Interviewer: The target is a bacterial carrier domain-containing protein: MKHEQLVREFFARNAASSLPEGQDGLDVYYLDAGLIDSFGIVTMISDFESALGITFTAEDMQSYEFQTVGGLIGILDRLAASSAA

The starting nanobody, numbered sequentially along the chain, is: QVKLEESGGGLVQAGGSLRLSCAASERLDSDYLTAWFRQAPGAEREFVAVIGDSPGETYYADSVKGRFTISRDNAKVTVYLQMNNLKREDTAVYFCAVFERRFVGGILLVYRYWGQGTQVTVSS

Backbone model:
Amino acid sequence: MKHEQLVREFFARNAASSLPEGQDGLDVYYLDAGLIDSFGIVTMISDFESALGITFTAEDMQSYEFQTVGGLIGILDRLAASSAA
Amino acid sequence: QVKLEESGGGLVQAGGSLRLSCAASERLDSDYLTAWFRQAPGAEREFVAVIGDSPGETYYADSVKGRFTISRDNAKVTVYLQMNNLKREDTAVYFCAVFERRFVGGILLVYRYWGQGTQVTVSS
């Protein structure tokens, strides 16, 4: 996962509590758990779009992958690879 | 399907003020957050401000804090961005966006709707 550190650093700076290490942290449902608030969702999307030069699609934001830390990293990896092409 | 229309952009001298409006096609209740973004030529789109359901539920980018104020009308149909003490670096196309959070089967889904953008140009 190319963007795991980027995502973990975002949550370290912005989340109400720290993520577990390893796979347990990747399995966290960060929206459901309230790890970031409503404004955090907006700033998260904008920060990653700006940092990576990507645009989340409606399909991405409504996917099961978007619900978990690991799934979010996977979406970022895919979108970043597509925009680099 | 929320539709958004920005207005109020234009040419203004540095130090001046403008008020942008974002009119929604429906009432923006507690499930919605409305935000302003801007994009200067050759730059990535950047966050400016966001407002939630309550008037005090606001958050600003550091670059505009103290100069810009986001607000909403009582009918919750129009969101405003009051821009004071404008600087040349504020020149950009300004977009409003609405983020809808919807629980479907216990899962929180995020929907995002964009306006068409309005140009703000700050001259010397």

All structures and outcomes here come from computational assessment of the interface, not from experiment.

What do R101->L and I107->L do in CDR3?

Designer: The design ranks higher and becomes the parent. R101 hydrogen-bonded to target S38, whereas leucine rests against S38 and I41, so a nonpolar side chain may suit that patch. L107 keeps target Q67 but loses Y64. Neither substitution can be credited alone.

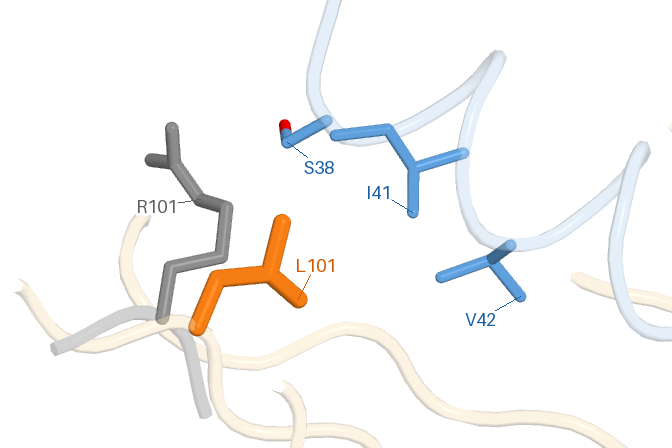
R101->L near target S38, I41 and V42, with the old side chain gray, the new one orange and target residues blue. Here and below, any dashes link polar atoms that lie close in one sampled model; the text goes by what most predictions agree on, which may be fewer bonds.

Interviewer: Next come I51->V in CDR2 and Y111->H in CDR3.

Designer: The ranking is about the same, so the parent stays. Position 51 only grazes target F39 either way. Histidine replaces tyrosine's packing against target Q62 with a hydrogen bond, apparently an even trade.

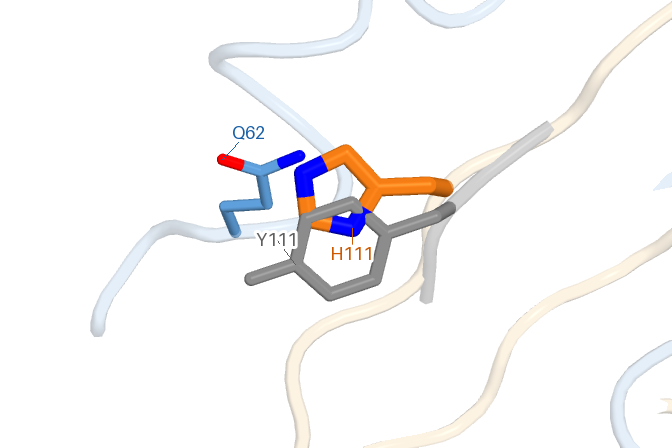
Y111->H beside target Q62.

Interviewer: What about F99->L with L107->Q, both in CDR3?

Designer: That ranks far lower. F99 spans target V42 and I45, while the smaller leucine reaches only V42. Q107 keeps target Q67 and adds a hydrogen bond to the Q62 backbone. Lost hydrophobic coverage at 99 is the likelier cause, though the pairing leaves that open.

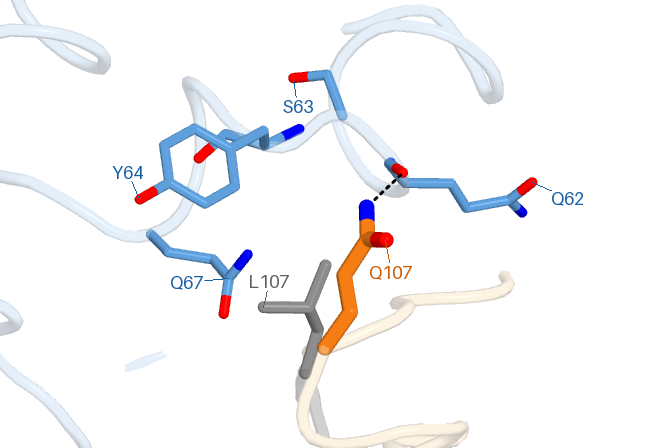
L107->Q among target Q62, S63, Y64 and Q67.

Interviewer: And E57->D in CDR2 with L109->Q in CDR3?

Designer: There is no real change in rank. The shorter D57 still touches target F39 and no longer sits close to the like-charged target D37. Q109 stays against target Q62 and hydrogen-bonds to its backbone, but binder Y59 loses target D47. Neither substitution is kept.

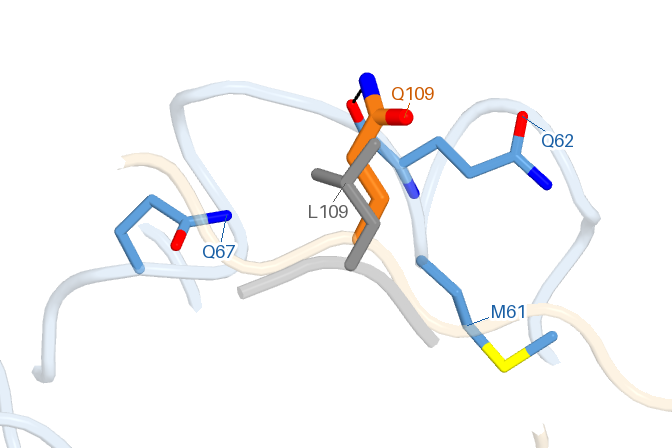
L109->Q near target M61, Q62 and Q67.

Interviewer: How does CDR3 take L107->R and L109->E?

Designer: The design ranks level with the parent. R107 keeps target Q67, reaches Y64 and hydrogen-bonds to the Q62 backbone. E109 lies against target Q62 as leucine did. This polar stretch seems to accept charged side chains without rewarding them.

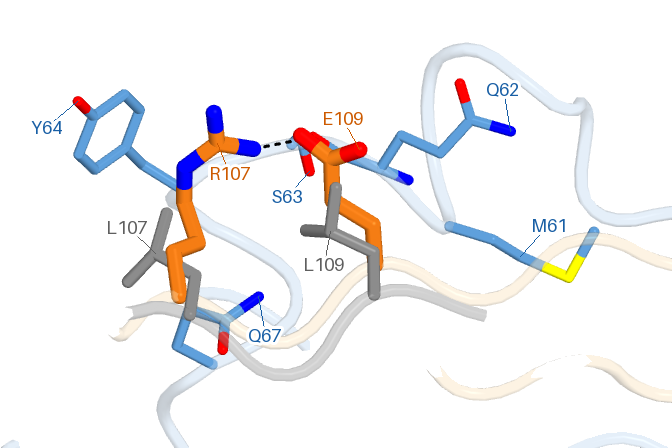
L107->R and L109->E along target M61, Q62, S63, Y64 and Q67.

Interviewer: Suppose we pair Y59->H in CDR2 with R112->A in CDR3.

Designer: It ranks much lower. Histidine keeps target F39 but gives up tyrosine's contact with T43 and hydrogen bond to D47. Alanine only brushes target M61, losing arginine's salt bridge to E49 and hydrogen bond to the F56 backbone. Framework R45 of the binder pairs with E49, which apparently doesn't compensate.

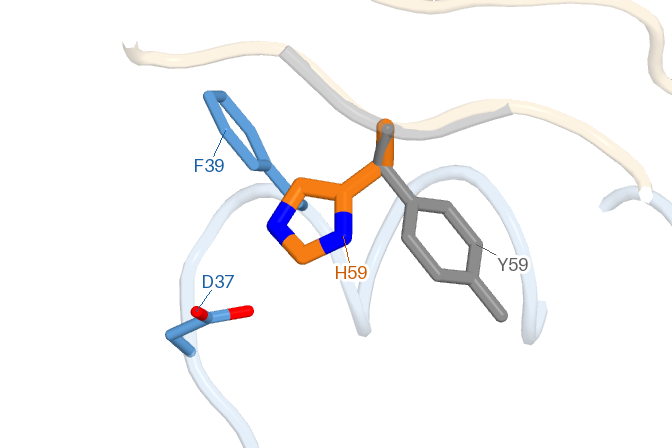
Y59->H near target D37 and F39, with the old binder laid onto the new pose.

Interviewer: What happens with V110->Q and Y111->T in CDR3?

Designer: The design ranks far lower, with no reliable placement on the target. In the parent, V110 nestles against target M61, its backbone hydrogen-bonds to M61 and Q62, and Y111 leans on Q62. A polar residue at 110 and a smaller one at 111 may unseat that segment.

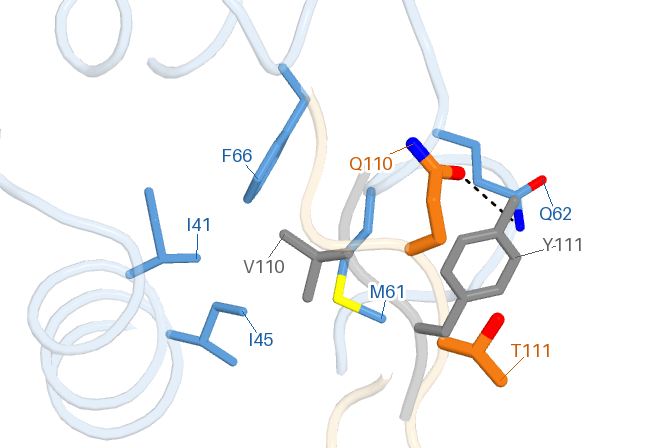
V110->Q and Y111->T with target I41, I45, M61, Q62 and F66.

Interviewer: This round combines T58->P in CDR2 with R112->Y.

Designer: It ranks well below the parent. Tyrosine finds the target's hydrophobic I41, M61 and F66, but abandons arginine's bonds to E49 and F56. Position 58 loses its faint touch on target F39, and binder E57 loses F39 too. Proline may distort the loop, so either substitution could be responsible.

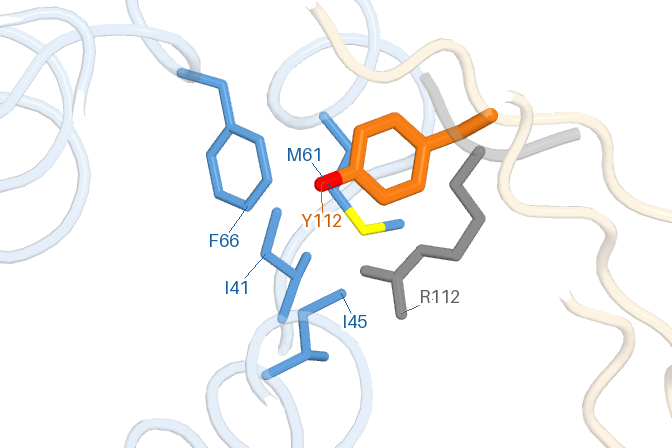
R112->Y among target I41, I45, M61 and F66, with the old binder laid onto the new pose.

Interviewer: What of V50->E and Y59->I, both in CDR2?

Designer: The rank hardly moves, and the parent stands. Glutamate contacts target F39 and V42 as valine did, perhaps through its nonpolar stem. I59 keeps target F39 but loses T43 and D47. Tyrosine's hydrogen bond thus looks dispensable, which points toward R112->A as the cause of the earlier drop with Y59->H.

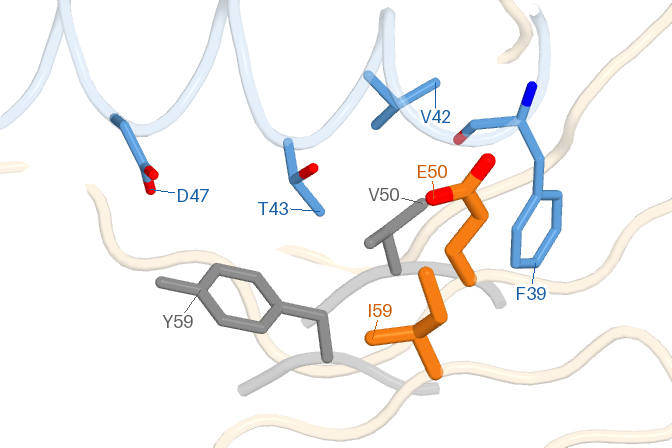
Y59->I and V50->E near target F39, V42, T43 and D47.

Interviewer: And L33->V in CDR1 with L108->I in CDR3?

Designer: Those rank about the same as the parent and aren't retained. V33 still meets target S38, F39 and V42. I108 preserves both the contact with target L31 and its own backbone hydrogen bond to Q67. Similar aliphatic side chains seem to do the same jobs.

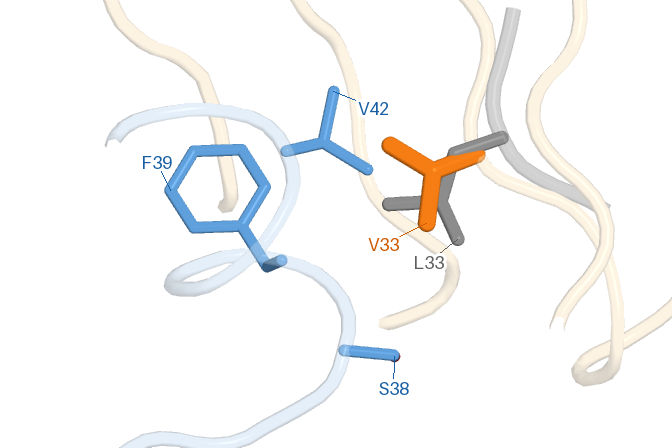
L33->V against target S38, F39 and V42.

Interviewer: How about G52->D and T58->A in CDR2?

Designer: This design ranks higher and is the new parent. Glycine scarcely reached target F39, while aspartate supplies a side chain that lies against it. A58 remains marginal to F39. Elsewhere, binder F103 gains target L31, L108 gains target I41, and E57 is no longer close to target D37. Fuller packing around F39 may help, but the substitutions aren't separated.

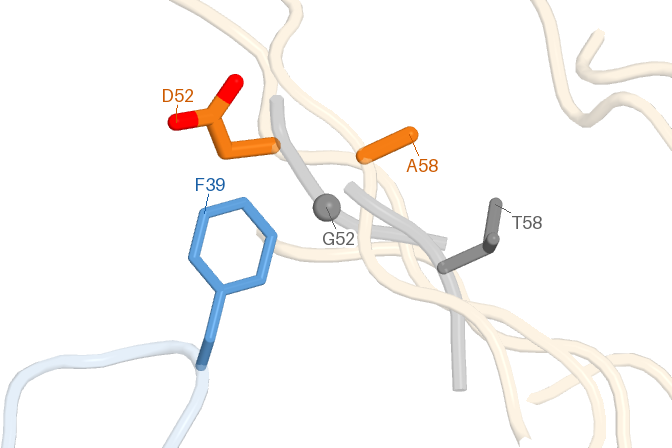
G52->D and T58->A beside target F39.

Interviewer: What do E57->D and L109->Q do on this parent?

Designer: Again the rank is essentially unchanged, and they are set aside. D57 holds target F39, and Q109 adds its hydrogen bond to the target's Q62 backbone. That bond may merely replace one with water.

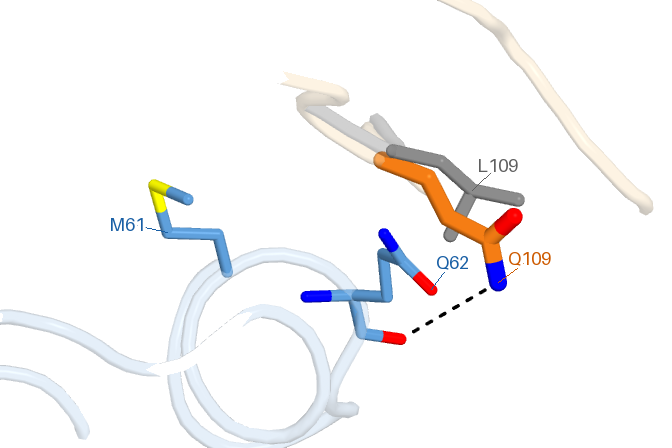
L109->Q next to target M61 and Q62.

Interviewer: Now take L33->G with V50->I.

Designer: The pair ranks far lower. Without a side chain, position 33 loses target S38, F39 and V42, while I50 keeps valine's contacts with F39 and V42. A gap over this largely hydrophobic patch is the plausible cost.

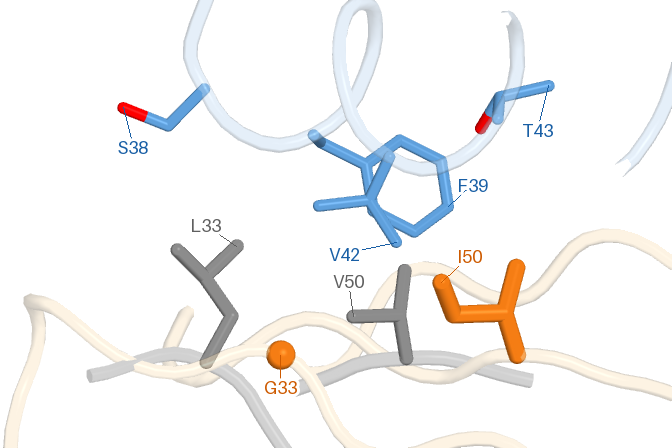
V50->I and L33->G near target S38, F39, V42 and T43.

Interviewer: And L33->I with L109->F?

Designer: That also ranks much lower. I33 still touches target S38, F39 and V42, and F109 still touches target Q62. Binder V50 loses target V42, but that also happened in the neutral L33->V round. The contacts don't explain this drop.

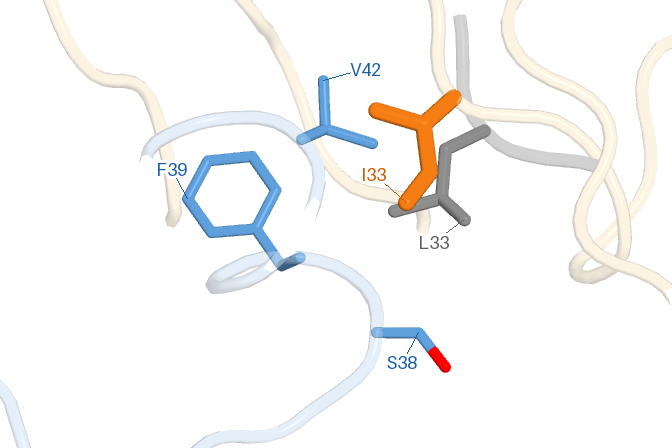
L33->I against target S38, F39 and V42.

Interviewer: What if L33->G comes with R112->Y?

Designer: It ranks far below the parent, and the complex has no dependable arrangement. The substitutions remove both the leucine covering target S38, F39 and V42 and the arginine bonded to target E49 and F56, plausibly taking away separate anchors at once.

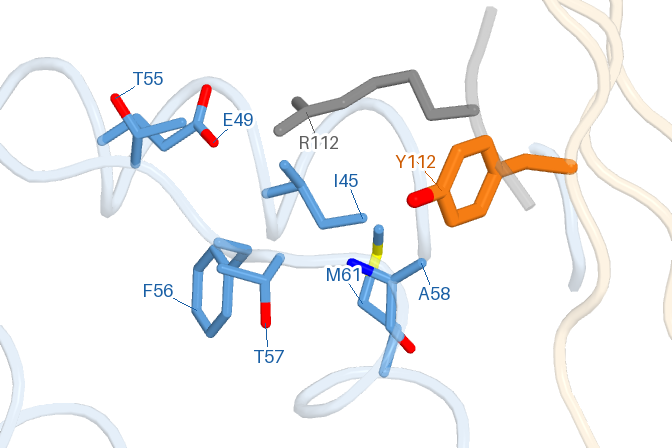
R112->Y with target I45, E49, T55, F56, T57, A58 and M61.

Interviewer: How do A58->I and R112->K fare?

Designer: They rank far lower. Lysine keeps the salt bridge to target E49 and the contact with M61, but loses the hydrogen bond to the F56 backbone. Positive charge alone may not replace arginine's branched, hydrogen-bonding tip. I58 remains peripheral to target F39, yet could contribute, since binder V50 loses target V42 and Y59 loses target T43.

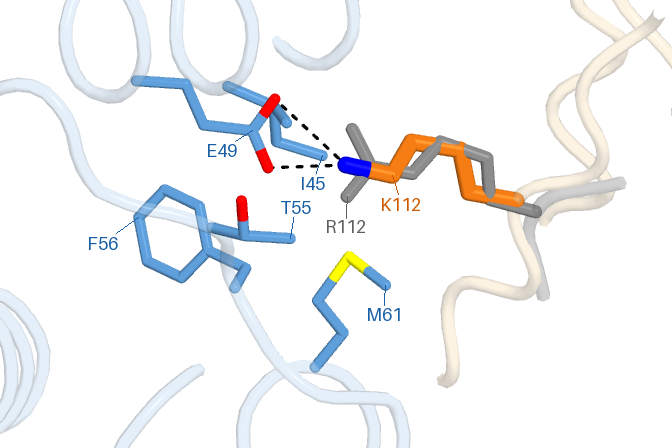
R112->K near target I45, E49, T55, F56 and M61.

Interviewer: What about Y111->W with R112->V?

Designer: The result ranks lower, though not drastically. Tryptophan leans on target Q62 as tyrosine did. Valine keeps target M61 but loses the bonds to E49 and F56, a likely cost. The contacts don't show why this pair suffers less than the one containing lysine.

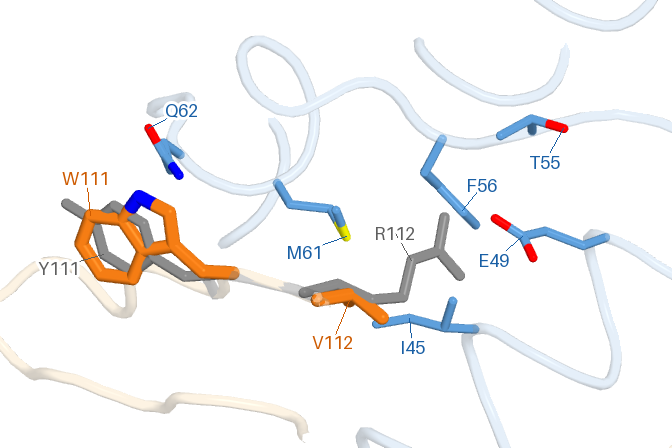
R112->V and Y111->W near target I45, E49, T55, F56, M61 and Q62.

Interviewer: And V110->D with Y111->T?

Designer: The design ranks far lower and cannot be positioned with confidence. V110 lies against target M61 and F66, a nonpolar setting that should disfavor aspartate. But threonine at 111, replacing the ring against target Q62, also accompanied V110->Q, so it could account for both results.

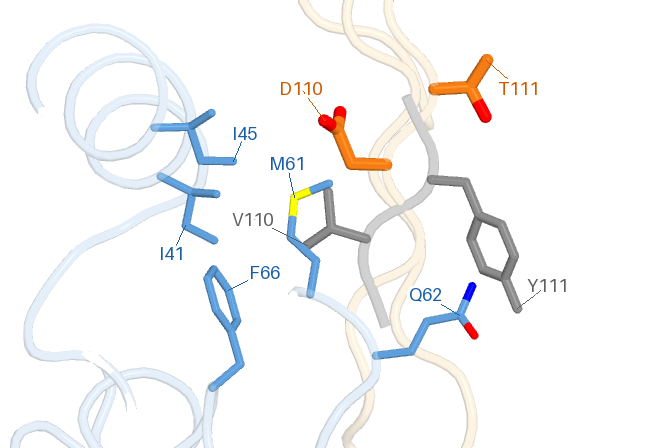
V110->D and Y111->T with target I41, I45, M61, Q62 and F66.

Interviewer: What comes of L33->N with G106->S in CDR3?

Designer: It ranks much lower. Asparagine retains target V42 but loses S38 and F39, suggesting that a polar amide covers this patch poorly. S106 only skims target D32, as glycine did, and now Q67, although losing glycine's flexibility could matter too.

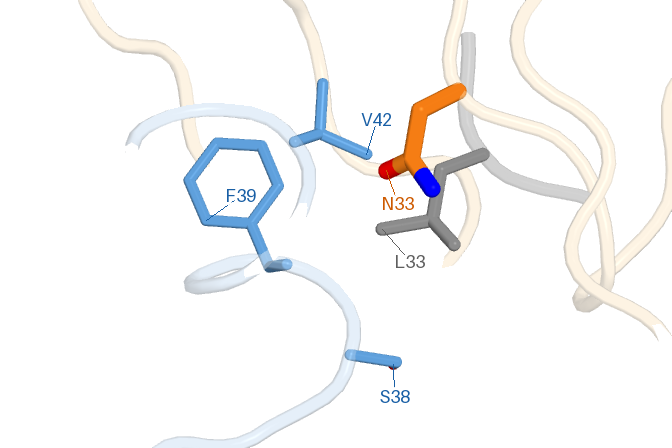
L33->N near target S38, F39 and V42.

Interviewer: Which design comes out best overall?

Designer: The one carrying R101->L, I107->L, G52->D and T58->A. It ranks far higher than the start, and its interface is predicted with confidence.

Its sequence is: QVKLEESGGGLVQAGGSLRLSCAASERLDSDYLTAWFRQAPGAEREFVAVIDDSPGEAYYADSVKGRFTISRDNAKVTVYLQMNNLKREDTAVYFCAVFELRFVGGLLLVYRYWGQGTQVTVSS

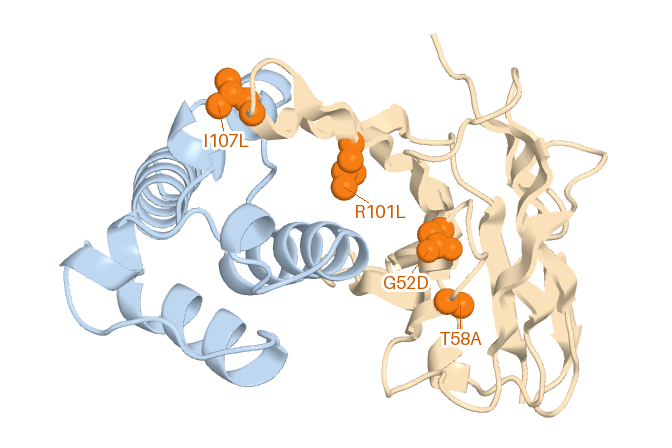
The whole final complex, with the target pale blue, the binder pale orange and side chains that differ from the start as orange spheres.

Interviewer: So what does this target want from a binder?

Designer: The predictions favor nonpolar coverage of target S38, F39, V42 and I45. That means leucine or valine at binder position 33, phenylalanine at 99 and probably leucine at 101, with D52 adding contact to F39.

They also favor arginine at binder position 112, linking target E49 with the F56 backbone, since every design that replaces it ranks lower. Next to it, they favor V110 against target M61 and F66, with its backbone hydrogen bonds intact, and a ring such as tyrosine or histidine at 111 beside target Q62. Leucine or isoleucine at 108 covers target L31.

Binder positions 50, 57, 59, 107 and 109 each tolerate some variation, and extra hydrogen bonds to target Q62 bring no clear gain. The things to avoid are glycine or asparagine at 33, a smaller side chain at 99, polar replacements at 110 together with threonine at 111, and the unexplained pairing of I33 with F109. Because all the substitutions come in pairs, each single-position preference remains an inference.